# Designing a minibinder for a surface-adhesin protein E-like domain

A proline in a target loop, its ring offering a small nonpolar surface between two arginine-bearing stretches of chain, is the landmark of this site. Nearby strands add a patch of aromatic side chains. The target is a surface-adhesin protein E-like domain-containing protein from a Comamonadaceae bacterium, and the binder is a helical miniprotein of 78 residues. All structures and binding effects described here are computed, and none has been measured.

Target sequence: MLAALALALGAGTVNAAAEWFTIVGDPRDPAVDTVQVDPTSIMGVGDLKLFKLRVNRQATRQNPRGVKFRSFESIAEVDCDRKAARYVRTQFYEAPLWQSSSTAVDYGTTTDSPMVFRAMEPNPADRIIRAVCTYR

Starting binder: MLERALRILRRLAEEYGVESELLSPDFDMNEFAEAIRIYRRRERGISEEELARLLSEKLGFSERFIRVLFRAAEEARR

This is the structural model for those sequences.
Amino acid sequence: MLAALALALGAGTVNAAAEWFTIVGDPRDPAVDTVQVDPTSIMGVGDLKLFKLRVNRQATRQNPRGVKFRSFESIAEVDCDRKAARYVRTQFYEAPLWQSSSTAVDYGTTTDSPMVFRAMEPNPADRIIRAVCTYR
Amino acid sequence: MLERALRILRRLAEEYGVESELLSPDFDMNEFAEAIRIYRRRERGISEEELARLLSEKLGFSERFIRVLFRAAEEARR
């Protein structure tokens, strides 16, 4: 009885999977820069909106601390008055297309981590911010 | 030279409380190397203050972090 209930609660089919809407790219092609947003994740928290996004990069990137990644998934927050967004928490993946989990980073509320999408054309930042801020 | 600047940057970023920016998904080692090169040529007509603003916009990090990067680059020169 309890095991059957736990399976129902833990099954991915009971908890709806994220609904990934593609802003740029192709989520099935590891060689293409891709950005997706989950509109079902959008929620208001005070004067801000939180949402989930995920990004695939066409090449492995490496930050100054030596963390390598091809893709990542983030919780981000948007200030709709300032029309700016920042990352709150990011899960990095060394493999493309959000496979093979790796390092997670929590940016907190006091760290400036703007969502900007360097070296990506067309750049999706303004589209995402508008979409999140107008979504109901 | 880049390795020395990188070691110093990791230490200074922890000291100045900007360590999490080292893991930003919008920063890359090629961009770090370019930022070091640009800093070292700054006498060619751009102030350090204006350079920090431009690199902040280019790299997506705060001006505070960029100034820590400059300090690391300067220390690595020695």
């Amino acid at each position: 009885m309890l095991a059957a209930l736990a399976l129902a609660l833990g099954a991915g089919t009971v908890n709806a999977a994220a609904e990934w809407f593609t802003i740029v790219g192709d989520p099935r092609d590891p060689a293409v820069d891709t950005v997706q947003v989950d509109p079902t994740s959008i929620m208001g928290v005070g004067d801000l909106k939180l949402f989930k996004l995920r990004v695939n990069r066409q090449a492995t990137r490496q930050n100054p601390r030596g963390v390598k990644f091809r893709s990542f998934e983030s919780i981000a927050e948007v200030d709709c008055d300032r029309k700016a967004a920042r990352y709150v928490r990011t899960q990095f993946y060394e493999a493309p297309l959000w496979q093979s989990s790796s390092t997670a980073v929590d940016y907190g509320t006091t760290t400036d981590s703007p969502m900007v999408f360097r070296a990506m054309e067309p750049n999706p930042a303004d589209r995402i911010i508008r979409a999140v801020c107008t979504y109901r | 030279m880049l390795e020395r600047a990188l070691r110093i940057l990791r230490r200074l970023a922890e000291e100045y409380g900007v360590e999490s920016e080292l893991l930003s998904p919008d920063f890359d080692m090629n961009e770090f190397a370019e930022a070091i090169r640009i800093y070292r040529r700054r006498e060619r007509g751009i102030s350090e203050e204006e350079l920090a603003r431009l690199l902040s916009e280019k790299l997506g990090f705060s001006e505070r972090f960029i100034r820590v990067l400059f300090r690391a680059a300067e220390e690595a020169r020695r």

Each step makes one or more replacements in the template, meaning the best binder so far, and is compared with it.

## Step 1

Q: What happens with L6V in the binder's first helix and D26M in the loop after its second?

A: The pair is disfavored by the calculation, and the template stays. Binder L6 lies against target P64, while D26 hydrogen-bonds to target Y87 and the backbone of V116 and F117. The variant has no reliable placement, so its contacts are unknown, and neither replacement can be blamed alone.

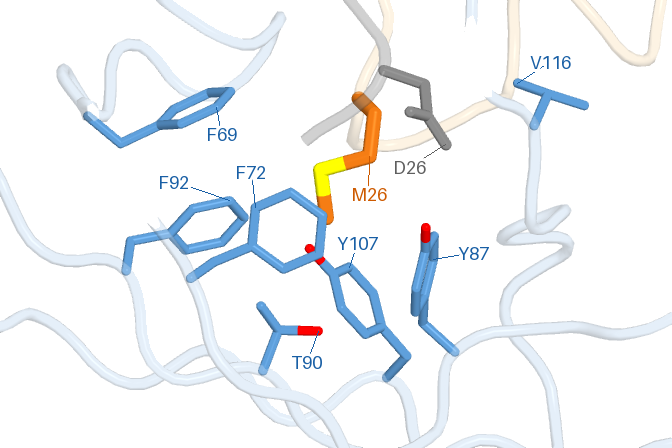
D26M near target F72, Y87 and V116, with the old side chain gray, the new one orange and target residues blue. These views use one predicted model apiece and draw its polar contacts as dashes; the text follows the consensus of the predictions, so the two can differ.

## Step 2

Q: What does S62H, in a later binder loop, do?

A: It is predicted to be neutral and is not kept. Serine makes no lasting contact with the target, whereas the larger histidine reaches target P114. That extra touch apparently adds little.

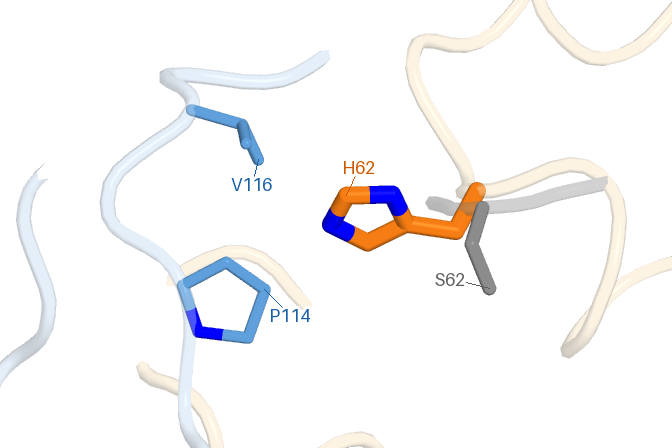
S62H beside target P114 and V116, with the old binder laid onto the new pose.

## Step 3

Q: How does D28F, just before the binder's third helix, fare?

A: Predicted affinity is far lower, and the variant cannot be placed with confidence. In the unchanged template, D28 rests against target R61 and hydrogen-bonds to the backbone of Q62. Phenylalanine has neither a hydrogen-bonding side chain nor a negative charge to complement arginine, which probably explains the loss.

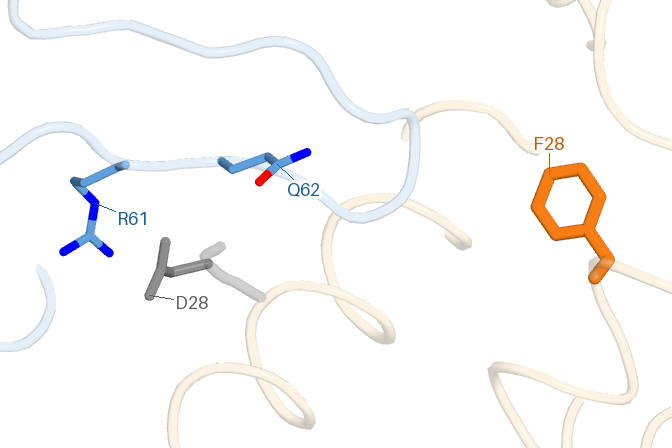
D28F near target R61 and Q62, overlaid on the earlier design's pose.

## Step 4

Q: What comes of combining S20G in the second helix, D26M in the loop and L59Y in the fourth helix?

A: The modelled interaction gets much stronger, and this becomes the template. Binder S20 only grazes target Y107, but G20 makes a backbone hydrogen bond to target S113. M26 gives up the aspartate's hydrogen bonds, settles against target F72 and F117, and bonds through its backbone to target R61 and R118. Binder Y59 also forms a backbone hydrogen bond to R118, which leucine hardly reaches.

Elsewhere, binder E21 gains contact with target P114 and L23 leans on target Y107. Binder L23 leaves target R65 and V105, and E19 loses its salt bridge to R65. Flexible, nonpolar methionine plausibly suits the aromatic patch, but D26M is also part of step 1, so the credit belongs to the combination.

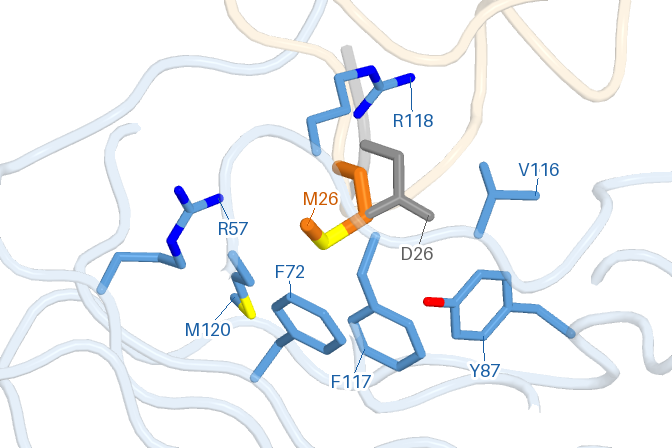
D26M among target F72, Y87, F117 and R118.

## Step 5

Q: What is the effect of S24A and F27L, both in the binder loop?

A: Together they are predicted to be strongly deleterious and are dropped. Binder S24 skims target Y87, Y107 and S113, and F27 sits against target P64. No dependable pose emerges for the variant. Aromatic rings pair well with proline, so losing the ring may matter, though losing the serine hydroxyl could too.

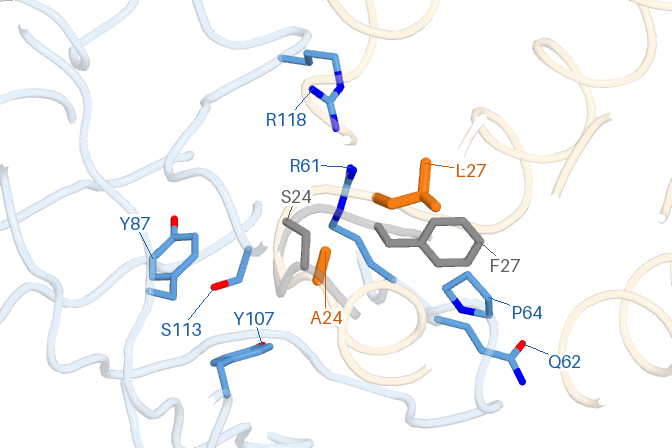
F27L and S24A near target P64, Y87, Y107 and S113.

## Step 6

Q: How do G20S, L23N and S24A, in and just after the second helix, compare with the template?

A: They score far below it and are set aside. Binder G20 bonds through its backbone to target S113, and L23 both touches target Y107 and makes a backbone hydrogen bond to it. The variant's position is too uncertain to show new contacts. S24A is shared with step 5, which makes it a suspect without isolating it.

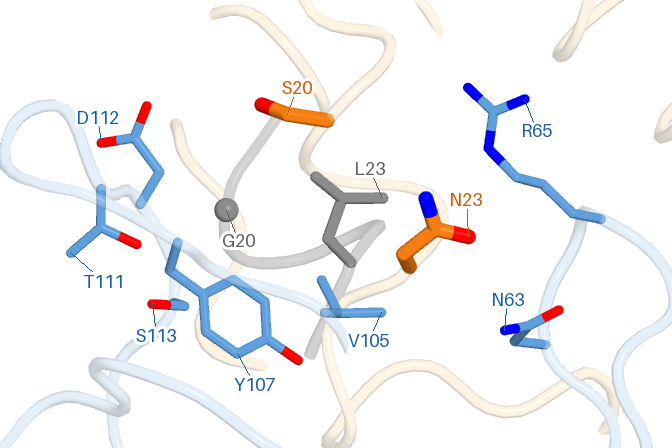
L23N and G20S near target Y107, T111, D112 and S113.

## Step 7

Q: What follows from M29S and E31Y in the third helix?

A: Predicted affinity drops sharply, with no convincing pose, so the template stands. Binder M29 lies along target Q62, backbone bonded to backbone, and E31 forms a salt bridge with target R61. Serine offers less packing surface and tyrosine removes the negative charge; either could contribute.

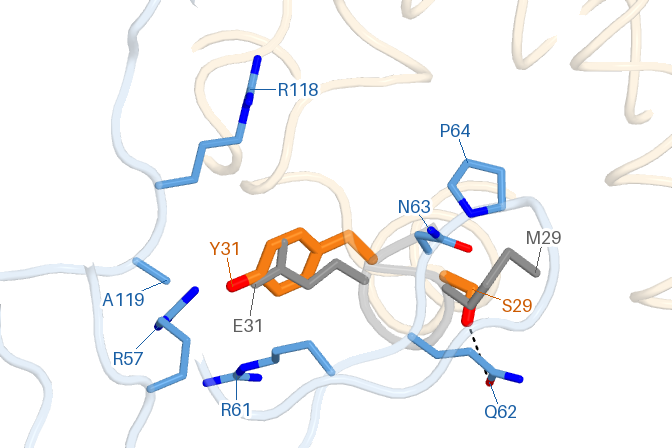
M29S and E31Y near target R61, Q62 and P64.

## Step 8

Q: What does the calculation make of L22W in the second helix?

A: It strongly disfavors the replacement, which is discarded. Tryptophan still meets target P64, as leucine does. However, binder R10 loses its hydrogen bond to the P64 backbone, and binder L23 no longer rests on target Y107. The differently shaped side chain may disturb how its neighbors sit.

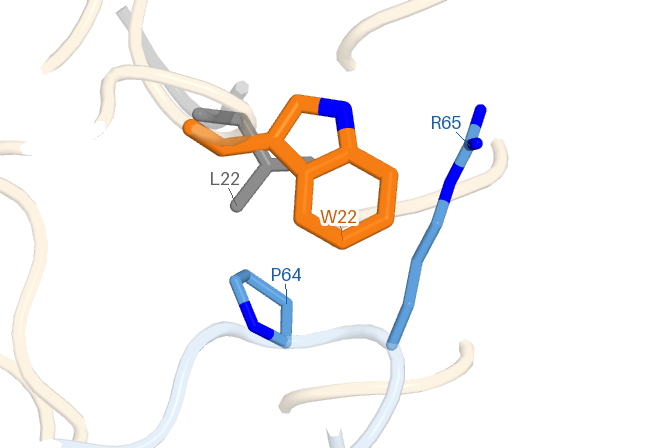
L22W beside target P64 and R65.

## Step 9

Q: Where do M29L in the third helix and Y59W in the fourth leave the design?

A: It scores about level with the template, which is retained. Binder L29 lacks methionine's contacts with target Q62, and W59 trades a backbone hydrogen bond to target R118 for packing against it. Binder E31 and F32 also reach R118, and E31 gains a salt bridge with target R57.

Meanwhile, binder L23 loses its packing with target Y107, M26 its bond to target R61, and F27 its contact with target P64. The gains and losses appear to cancel.

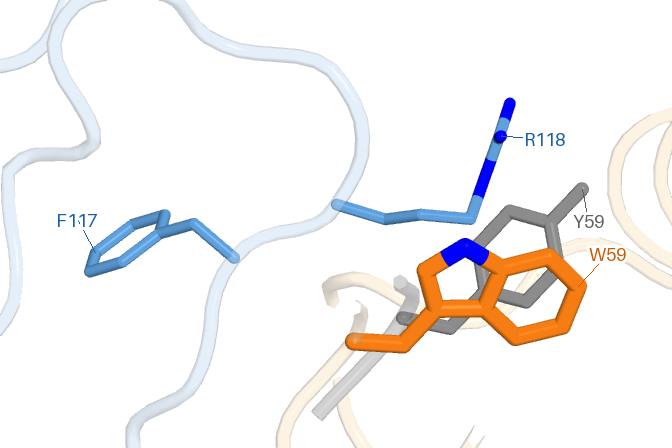
Y59W beside target F117 and R118, with the old binder laid onto the new pose.

## Step 10

Q: What happens when E21D and L22K in the second helix join the loop replacements F27Y and F61N?

A: The modelled interaction gets much weaker, and none is kept. Binder E21 touches target P114, L22 and F27 both meet target P64, and F61 brushes target R118. The variant finds no well-defined pose. Putting a charge and a hydroxyl beside the nonpolar proline may be costly, but the replacements cannot be separated.

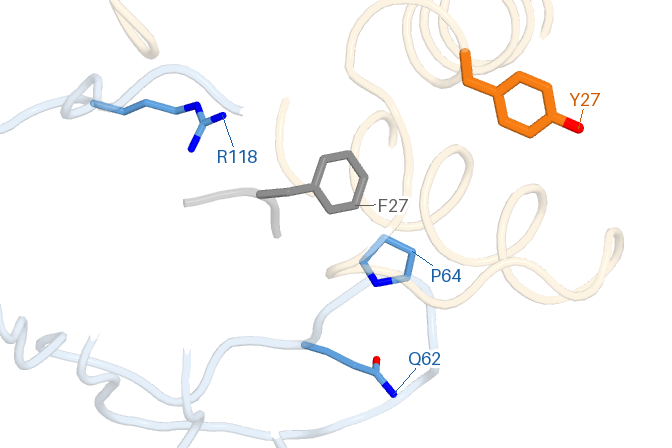
F27Y near target Q62, P64 and R118, overlaid on the earlier design's pose.

## Step 11

Q: How do M26W and F27W perform side by side in the binder loop?

A: They score well below the template and go no further. Binder M26 nestles against target F72 and F117, and F27 against target P64. The variant's placement is unreliable, so crowding by adjacent tryptophans is only a possible explanation.

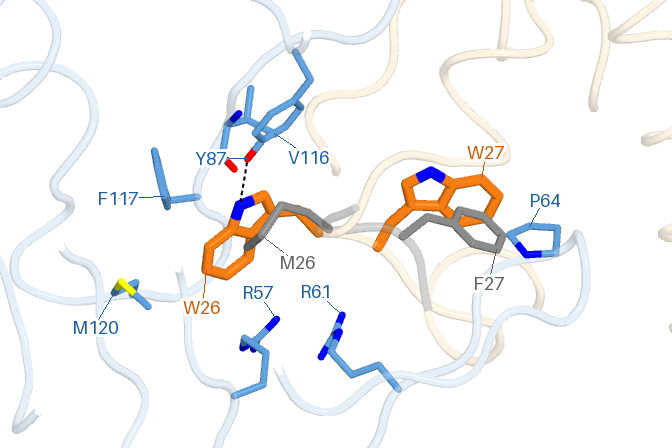
M26W and F27W near target R61, P64, Y87 and F117.

## Step 12

Q: What about L22M in the second helix?

A: Predicted affinity is much lower, so leucine stays. Methionine keeps the contact with target P64, and binder M29 even gains one with target N63. The contacts do not explain the drop. Taken with step 8, it suggests that leucine's particular branched shape matters here.

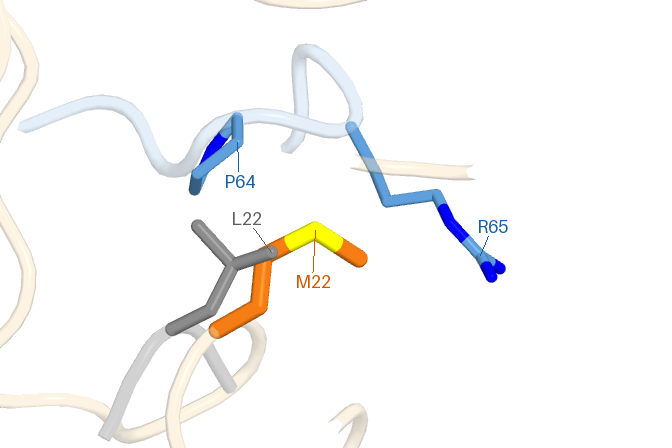
L22M beside target P64 and R65.

## Step 13

Q: What results from R10A in the first helix with M29F and E31R in the third?

A: The set is predicted to be highly deleterious and is left behind. Binder R10 hydrogen-bonds to the backbone of target P64, M29 to that of Q62, and E31 pairs with target R61. No trustworthy pose shows what survives. Reversing the charge opposite R61 could cause repulsion, although the other replacements may share the blame.

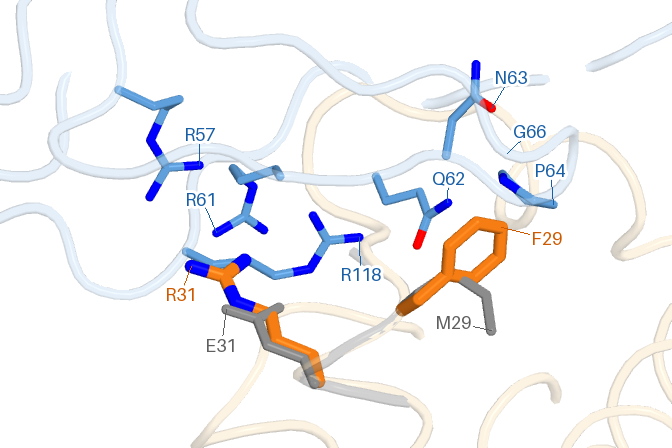
M29F and E31R near target R57, R61 and Q62, overlaid on the earlier design's pose.

## Step 14

Q: How does the binder respond to L23N in the second helix and F61Y in the later loop?

A: The calculation favors the pair, giving a new template. Binder N23 keeps the backbone hydrogen bond to target Y107, but now lies against target T111 and S113 and hydrogen-bonds to the backbone of D112. Binder Y61, like phenylalanine, only brushes target R118. Binder E21 swaps its contact with target P114 for a salt bridge with R118, and G20 loses its bond to target S113.

An amide plausibly suits this polar target loop. Still, L23N is never tried alone, and the contrast with step 6 suggests that its surroundings matter.

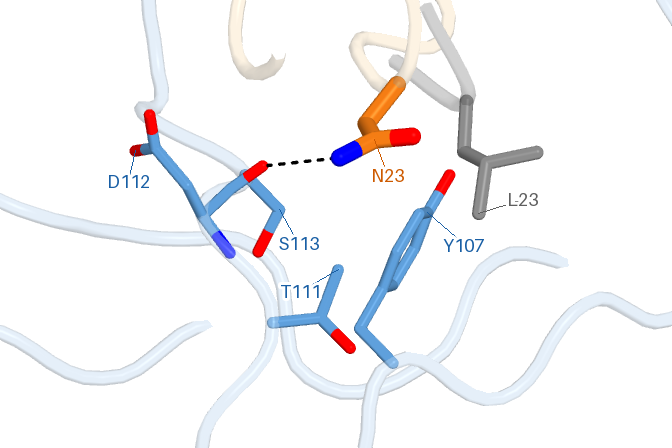
L23N among target Y107, T111, D112 and S113.

## Step 15

Q: What do L6V in the first helix, I36V and R41A in the third, and E57R in the fourth do together?

A: Predicted affinity is higher, and all are carried forward. Binder V6 only grazes target P64, where leucine makes fuller contact. Binder positions 36 and 41 have no persistent target contact before or after, and the new arginine at 57 just reaches target A119. These contacts do not account for the gain, which might arise within the binder's own fold.

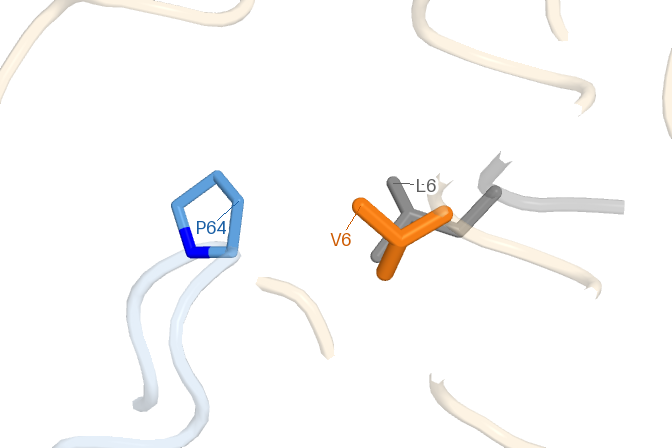
L6V beside target P64.

## Step 16

Q: What is the outcome of A73G in the fifth helix?

A: It is predicted to be beneficial and enters the template. Neither alanine nor glycine holds a contact with the target. Glycine usually destabilizes helices, so the reason is unclear, and any effect is presumably indirect.

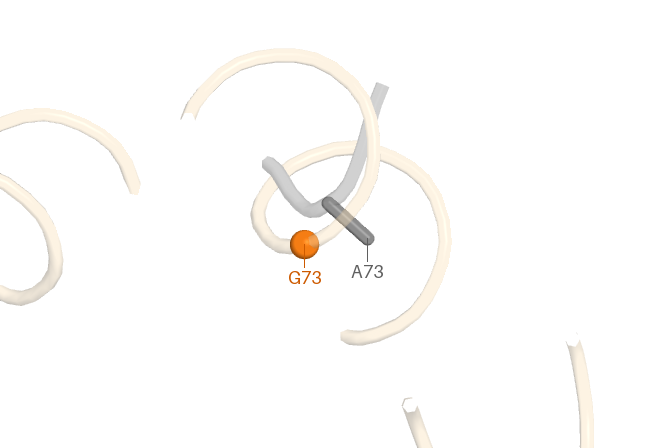
A73G, with no target residue close enough to be drawn.

## Step 17

Q: How does P25R, in the loop after the second helix, fare?

A: The modelled interaction becomes far weaker, and proline is retained. Binder P25 sits against target F72, Y87, T90 and F92, whereas the variant has no credible pose. A compact, rigid ring probably suits this largely aromatic patch better than a long, charged chain, and it may also hold the loop in shape.

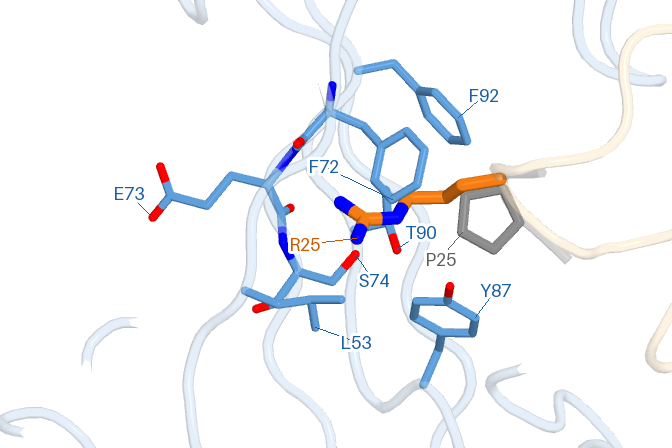
P25R near target F72, Y87, T90 and F92, overlaid on the earlier design's pose.

## What the target asks of a binder

The best design is the template from step 16, which also carries the replacements of steps 4, 14 and 15. Its predicted affinity is far higher than the starting binder's, and its interface is modelled with confidence.

Final binder: MLERAVRILRRLAEEYGVEGELNSPMFDMNEFAEAVRIYRARERGISEEELARLLSRKYGYSERFIRVLFRAGEEARR

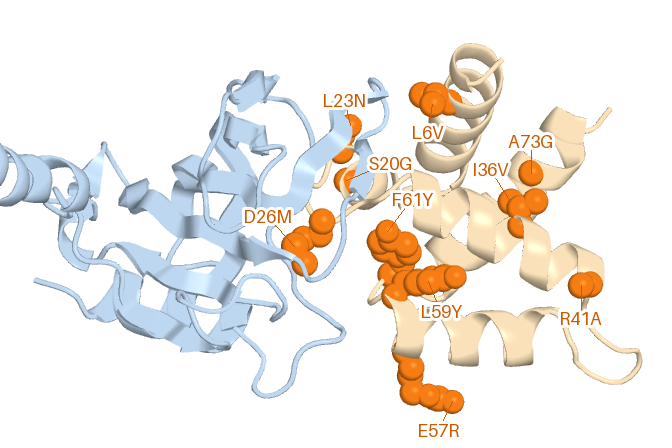
The whole final complex, with the target pale blue, the binder pale orange and side chains that differ from the start as orange spheres.

The predictions favor an interface carried by binder positions 20 to 31. Single replacements give the clearest evidence, supporting leucine at 22 against target P64, proline at 25 against the aromatic patch, and aspartate at 28 to pair with target R61 and bond to the Q62 backbone.

Combined replacements support the rest less directly. The favored design has glycine at 20 and asparagine at 23 bonding to target D112, with glutamates at 21 and 31 pairing with target R118 and R61 respectively. It places methionine at 26 against target F72 and F117, phenylalanine at 27 beside P64, and methionine at 29 along Q62, though leucine there is tolerated alongside Y59W.

The calculations argue against tryptophan or methionine at binder position 22, arginine at 25 and phenylalanine at 28. They also counsel caution with S24A and with replacing F27 or E31, since every combination that does so is strongly disfavored.